The starting design is an 84-residue minibinder that lays a four-stranded sheet against its target, a bacterial L-threonylcarbamoyladenylate synthase.

Target sequence: MESIQQEVEEAVRTLRAGGLILYPTDTVWGIGCDAANAEAVARIYALKGSENKKAMLVLCASADMVVRYANRAPGIAFEVMELADKPLTLILPGASGLAENLIPEEGTLGVRIPDHEFCRRLLRAFGRPVVSTSANRSGEPAAATLADTARGIVEGVDFVVDPRFEGHPTRKPSSIVAFTEDGAVRIIRE

Starting binder: MEREVQILEAGTYQIVALPGILLFINKDAGEYRVFKGYGEEFKEALRSFDREVLEELLRYFEENAGRSEVFREVAETIRRVLSE

On one side, binder Val5, Ile7, Gln14 and Val16 follow the target strand from Val185 to Ile187. In the middle, binder Leu18, Ile21 and Leu23 gather around Val80 of a target helix. Binder Ile25, Tyr32 and Val34 cover more of that helix, while Pro19 and Lys36 reach the target loop beyond it.

The structures and the effect of each mutation are inferred by computation, not measured. Each mutant is made from the working design, the best one so far.

## Binder position 34

Problem: If the starting design acquires Val34Phe, which way does binding move?

Solution: Downward, the prediction says, so valine stays. On the fourth strand, Val34 rests against target Glu79 and Leu83. Phenylalanine is also hydrophobic but reaches much farther, perhaps too far for the space between sheet and helix. The mutant cannot be placed reliably on the target, so crowding remains an inference.

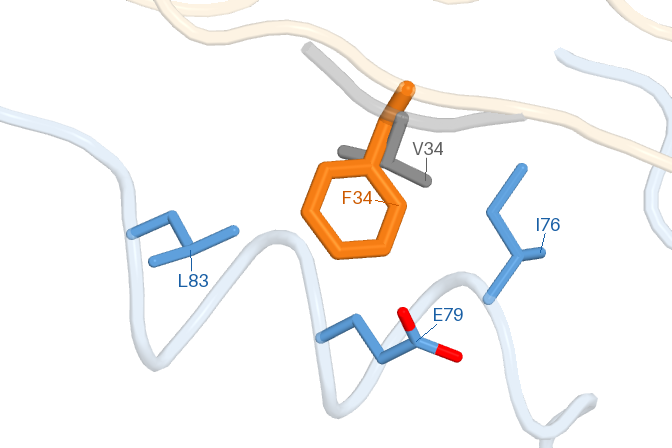
Val34Phe near target Ile76, Glu79 and Leu83, with the old side chain gray, the new one orange and target residues blue. Here and below, any dashes link polar atoms that lie close in one sampled model; the text goes by what most predictions agree on, which may be fewer bonds.

## Binder position 18

Problem: What is your call on Leu18Tyr: keep, cut or indifferent?

Solution: Cut; predicted binding worsens. Leu18 extends from the second strand to target Val80 and Val177, both nonpolar. Tyrosine brings a rigid ring and a hydroxyl that neither valine side chain can hydrogen-bond with. Either feature could explain why no dependable pose emerges.

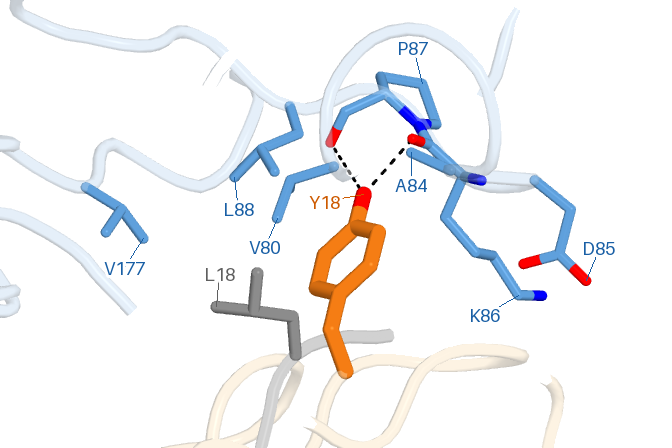
Leu18Tyr among target residues including Val80, Leu88 and Val177.

## Binder position 23

Problem: What is the effect of Leu23Phe on binding?

Solution: Negative, as modelled. Leu23, on the third strand, touches Ile76 and Val80 of the target helix and Phe179 of a target strand. A ring might seem a good partner for Phe179, but the mutant's placement is uncertain. Leucine probably fits this junction better, and it is retained.

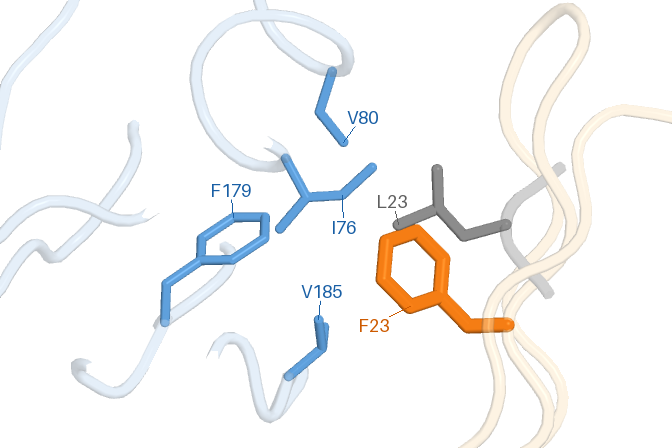
Leu23Phe with target Ile76, Val80, Phe179 and Val185.

## Binder positions 5 and 21

Problem: How does a mutant with Val5Phe and Ile21Phe bind compared with the working design?

Solution: It is predicted to bind more weakly, and both mutations are dropped. Val5 sits in a loop against target Ile187, while Ile21, on the third strand, meets target Val80, Leu83 and Ala84. Extra bulk at either site could disturb the fit, but with two changes and no trustworthy pose, we cannot assign blame.

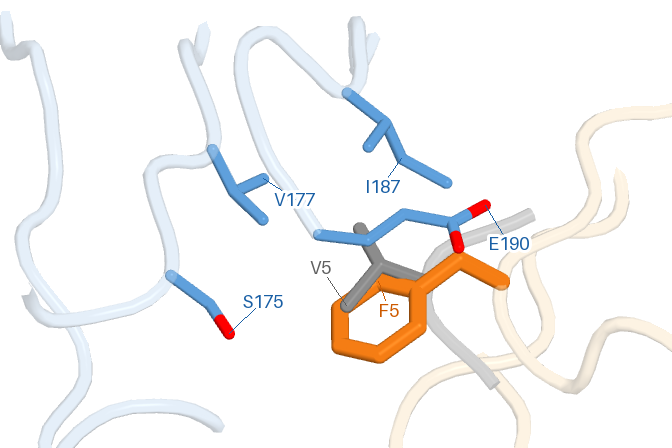
Val5Phe with target Ser175, Val177, Ile187 and Glu190.

## Binder position 23 again

Problem: Suppose the working design takes Leu23Lys. Where does binding go?

Solution: Down, by the model's estimate, so Leu23 stays. Lysine brings a charge to a site lined by target Ile76, Val80 and Phe179. No clear binding mode is found, plausibly because nothing in that oily patch repays the cost of stripping water from a charged group.

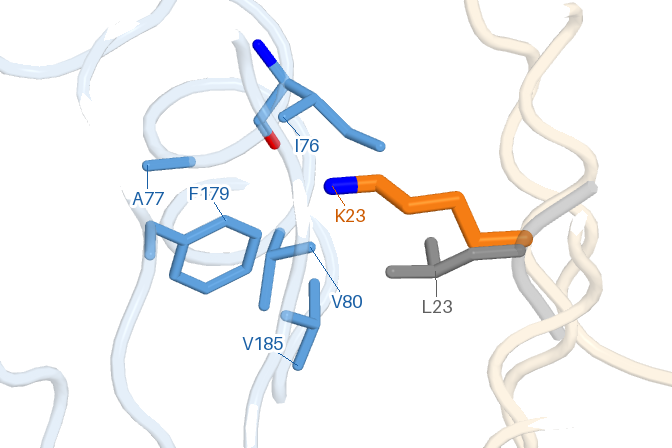
Leu23Lys laid onto the earlier design's pose, near target Ile76, Val80 and Phe179.

## Binder positions 1 and 23

Problem: Keep, cut or indifferent: Met1Arg together with Leu23Pro?

Solution: Cut; computed binding declines, and the pose is unresolved. Met1 has no lasting contact with the target, which makes Leu23Pro the likelier culprit, though it is not tested alone. Proline lacks both leucine's reach toward the hydrophobic patch and the backbone NH that helps strands pair.

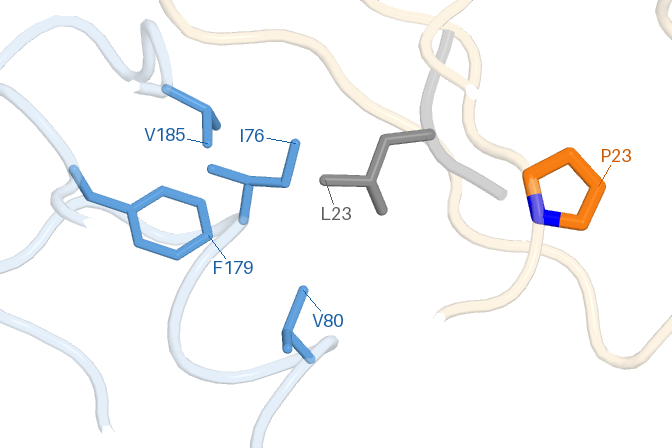
Leu23Pro overlaid on the earlier design's pose, with target Ile76, Val80, Phe179 and Val185.

## Binder position 21

Problem: What verdict describes the effect of Ile21Leu on binding?

Solution: Positive, in the prediction, and Leu21 enters the working design. It touches the same target residues as isoleucine did: Val80, Leu83 and Ala84. Moving the branch one carbon outward may let the same volume settle more comfortably. Elsewhere, binder Leu18 loses contact with target Val80, and binder Tyr32 trades its hydrogen bond to target Glu79 for one to the backbone of Gly75.

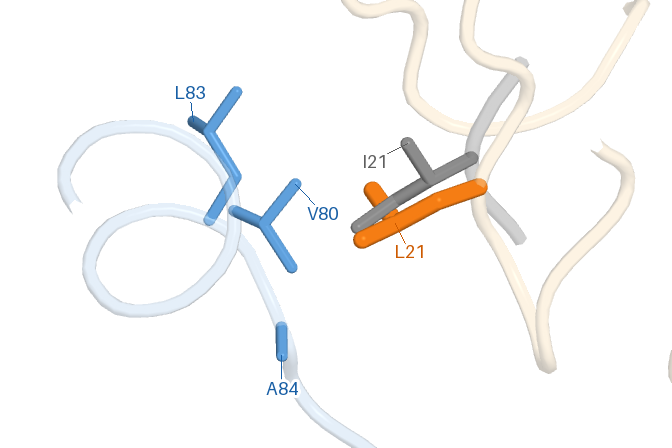
Ile21Leu with target Val80, Leu83 and Ala84.

## Binder position 6

Problem: Describe how the Gln6Trp mutant binds relative to the working design.

Solution: It is expected to bind about equally well, and is not carried forward. Either side chain at this first-strand position only grazes target Ile187, so the large ring seems to find little to cover. Binder Pro19 gains a contact with target Ser175, while binder Lys36 loses its salt bridge to target Asp85.

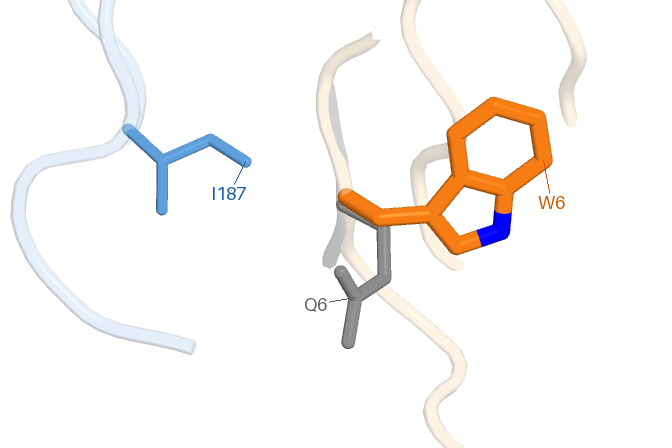
Gln6Trp beside target Ile187.

## Binder position 32

Problem: Were the working design to acquire Tyr32Trp, which direction would binding take?

Solution: Upward, according to the model, so Trp32 joins Leu21. On the fourth strand, Tyr32 lies against target Gly75, Ile76 and Glu79 and hydrogen-bonds to the backbone of the first two. Tryptophan gives up those bonds, still covers Gly75 and Ile76, and hydrogen-bonds to Glu79. Its broad ring may suit the helix surface left open by glycine.

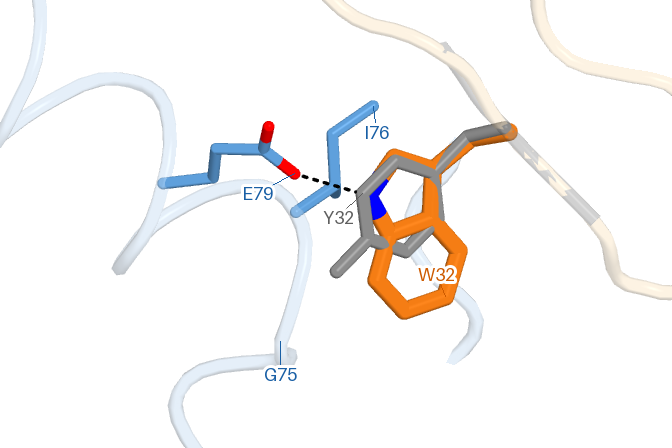
Tyr32Trp with target Gly75, Ile76 and Glu79.

## Binder positions 18 and 25

Problem: Would you keep Leu18Ser with Ile25Leu, cut the pair, or shrug?

Solution: Cut; predicted binding falls sharply, and no convincing pose remains. Serine is probably too short and polar to replace leucine against target Val80 and Val177, both of which Leu18 touches in the current working design. Ile25Leu reshapes a third-strand contact with target Ile76. It looks milder, but its share cannot be separated out.

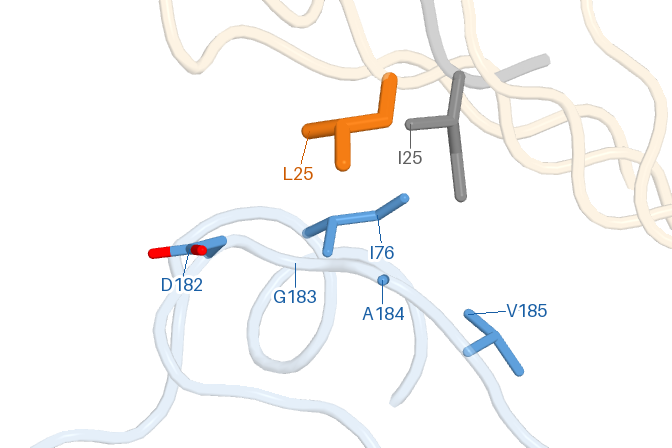
Ile25Leu laid onto the earlier design's pose, near target Ile76, Gly183 and Val185.

## Binder position 18 again

Problem: How does Leu18Lys affect binding?

Solution: Negatively, and the predicted loss is large, so Leu18 remains. The mutant has no reliable placement. Lysine is long enough to reach target Val80 and Val177, but they offer its charge no partner. Together with tyrosine and serine, it suggests that this site prefers a medium-sized, wholly nonpolar side chain.

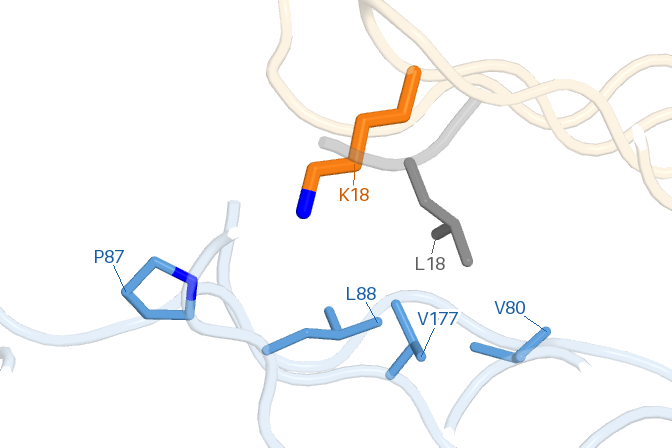
Leu18Lys overlaid on the earlier design's pose, with target Val80, Pro87, Leu88 and Val177.

## Binder positions 16 and 36

Problem: How does the mutant combining Val16Trp and Lys36Met compare with the working design?

Solution: Its modelled binding is far weaker, and neither mutation is kept. Val16, on the second strand, sits against target Val185, where tryptophan may not fit. Lys36, in a loop, touches target Leu83 and forms a salt bridge with Asp85, which neutral methionine cannot do. The mutant's pose is in doubt, and either change could be responsible.

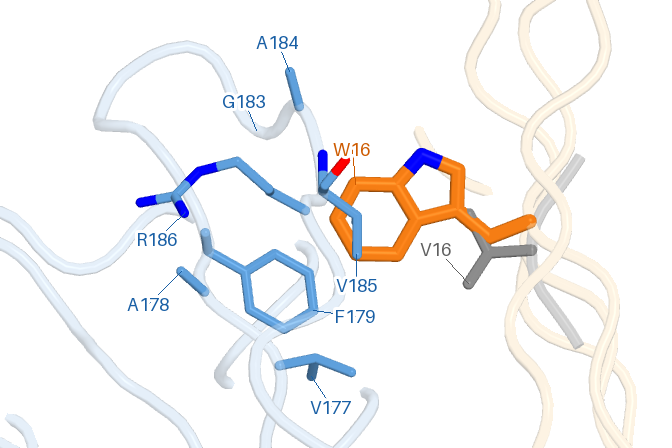
Val16Trp laid onto the earlier design's pose, near target Val177, Phe179 and Val185.

## Binder position 32 again

Problem: Imagine Trp32Phe in the working design. Does binding rise, fall or stay flat?

Solution: It is predicted to fall, so tryptophan stays. Phenylalanine still lies against target Gly75, Ile76 and Glu79, but its side chain cannot form a hydrogen bond. The lost bond to Glu79, the smaller ring, or both could account for the difference.

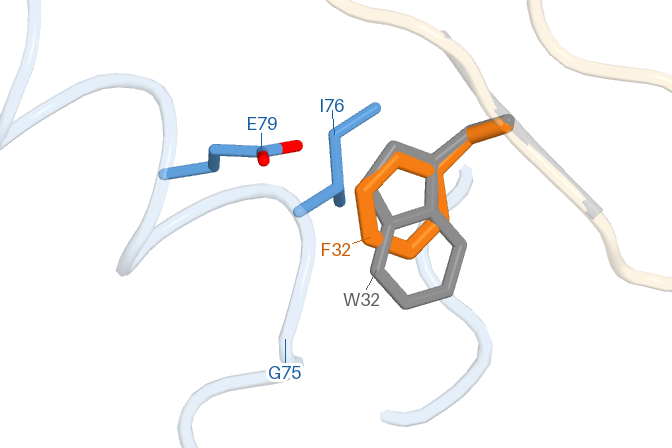
Trp32Phe with target Gly75, Ile76 and Glu79.

## Binder positions 3 and 66

Problem: Make a call on Arg3Ser plus Gly66Asp: keep, cut or indifferent?

Solution: Keep; computed binding improves, and both mutations go forward. Arg3, in a loop, only brushes target Glu190, and serine makes no persistent contact. Position 66, in the binder's second helix, has no steady target partner before or after. The contacts do not explain this gain, and neither mutation can claim it alone.

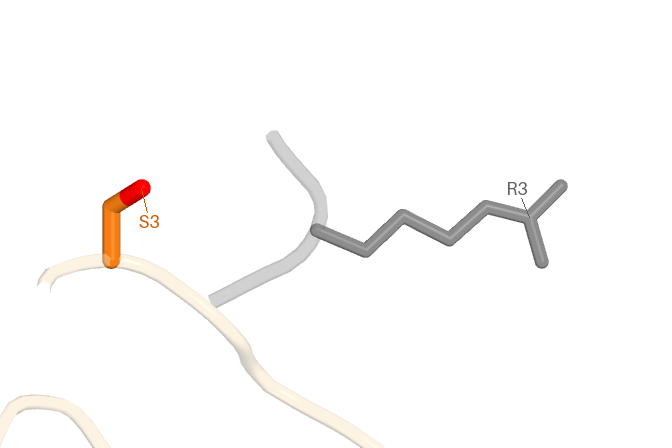
Arg3Ser with the old binder laid onto the new pose, and no target residue close enough to draw.

## Binder positions 17 and 28

Problem: What is the effect of Ala17Val with Asp28Lys on binding?

Solution: Positive, as computed, so the working design takes both. Neither position holds a contact with the target, before or after. Valine favors strands and might steady the second strand between binder Val16 and Leu18, while Asp28Lys reverses a loop charge. Any such indirect benefit is conjecture, since the two are only tested together.

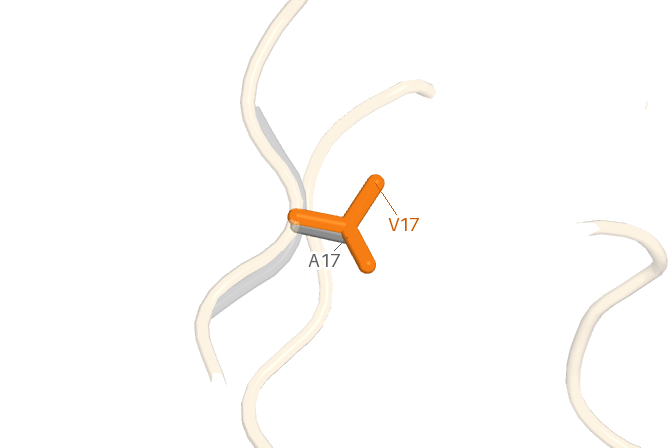
Ala17Val, with no target residue near enough to be shown.

## Binder position 21 again

Problem: Describe the binding of the Leu21Phe mutant next to that of the working design.

Solution: It is predicted to bind much more weakly, so Leu21 is retained. Phenylalanine keeps target Val80 and Ala84 but loses Leu83, although binder Lys36 gains a hydrogen bond to that residue's backbone. With leucine favored over both isoleucine and phenylalanine, shape appears to matter more here than hydrophobic bulk.

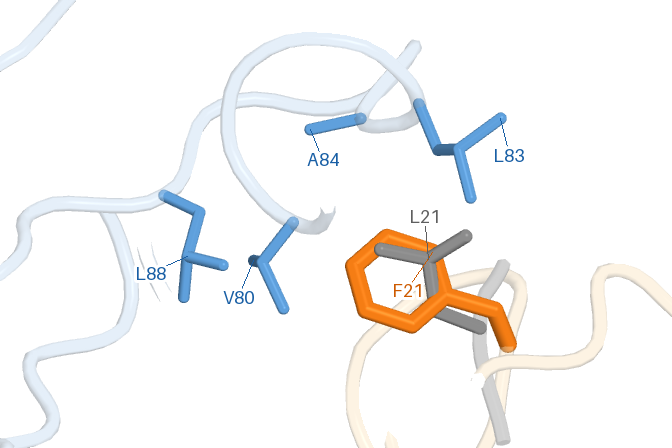
Leu21Phe with target Val80, Leu83, Ala84 and Leu88.

## What this target wants

The best design carries Arg3Ser, Ala17Val, Ile21Leu, Asp28Lys, Tyr32Trp and Gly66Asp. Its predicted binding is far better than that of the starting design, and its interface is modelled with confidence.

Final binder: MESEVQILEAGTYQIVVLPGLLLFINKKAGEWRVFKGYGEEFKEALRSFDREVLEELLRYFEENADRSEVFREVAETIRRVLSE

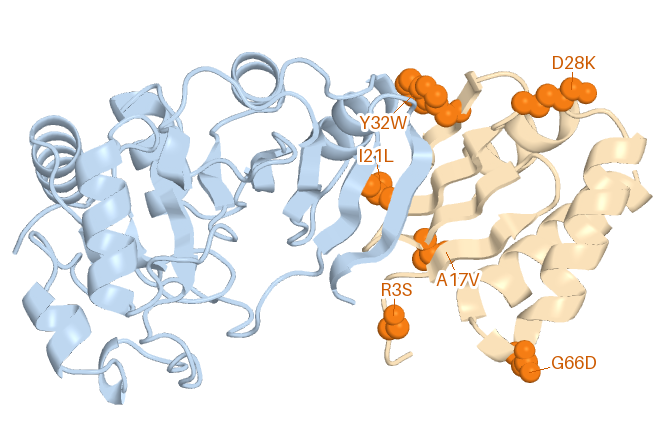
The final complex, with the target pale blue, the binder pale orange and side chains that differ from the start as orange spheres.

The predictions favor a sheet with medium-sized aliphatic side chains at its center. Leucines at binder positions 18, 21 and 23 surround target Val80 and together reach Ile76, Leu83, Ala84, Val177 and Phe179. At binder position 32, over target Gly75 and Ile76, they favor tryptophan above tyrosine or phenylalanine. In the final model it touches target Glu79 without the hydrogen bond, so ring size may matter more than that bond.

Around this center, binder Val5, Ile7 and Val16 cover the target strand, and Gln14 hydrogen-bonds to the backbone of target Val185. Binder Ile25 and Val34 rest on the helix, Pro19 meets target Lys86, and binder Lys36 pairs with target Asp85. These contacts persist, though most are never tested singly.

The predictions argue against lysine at binder positions 18 and 23, and against aromatic rings at 18, 21, 23 and 34. Serine at 18, proline at 23 and bulky rings at 5 or 16 are also suspect, but only on evidence from paired mutations. Positions with little or no target contact are worth exploring, since predicted gains arise there too.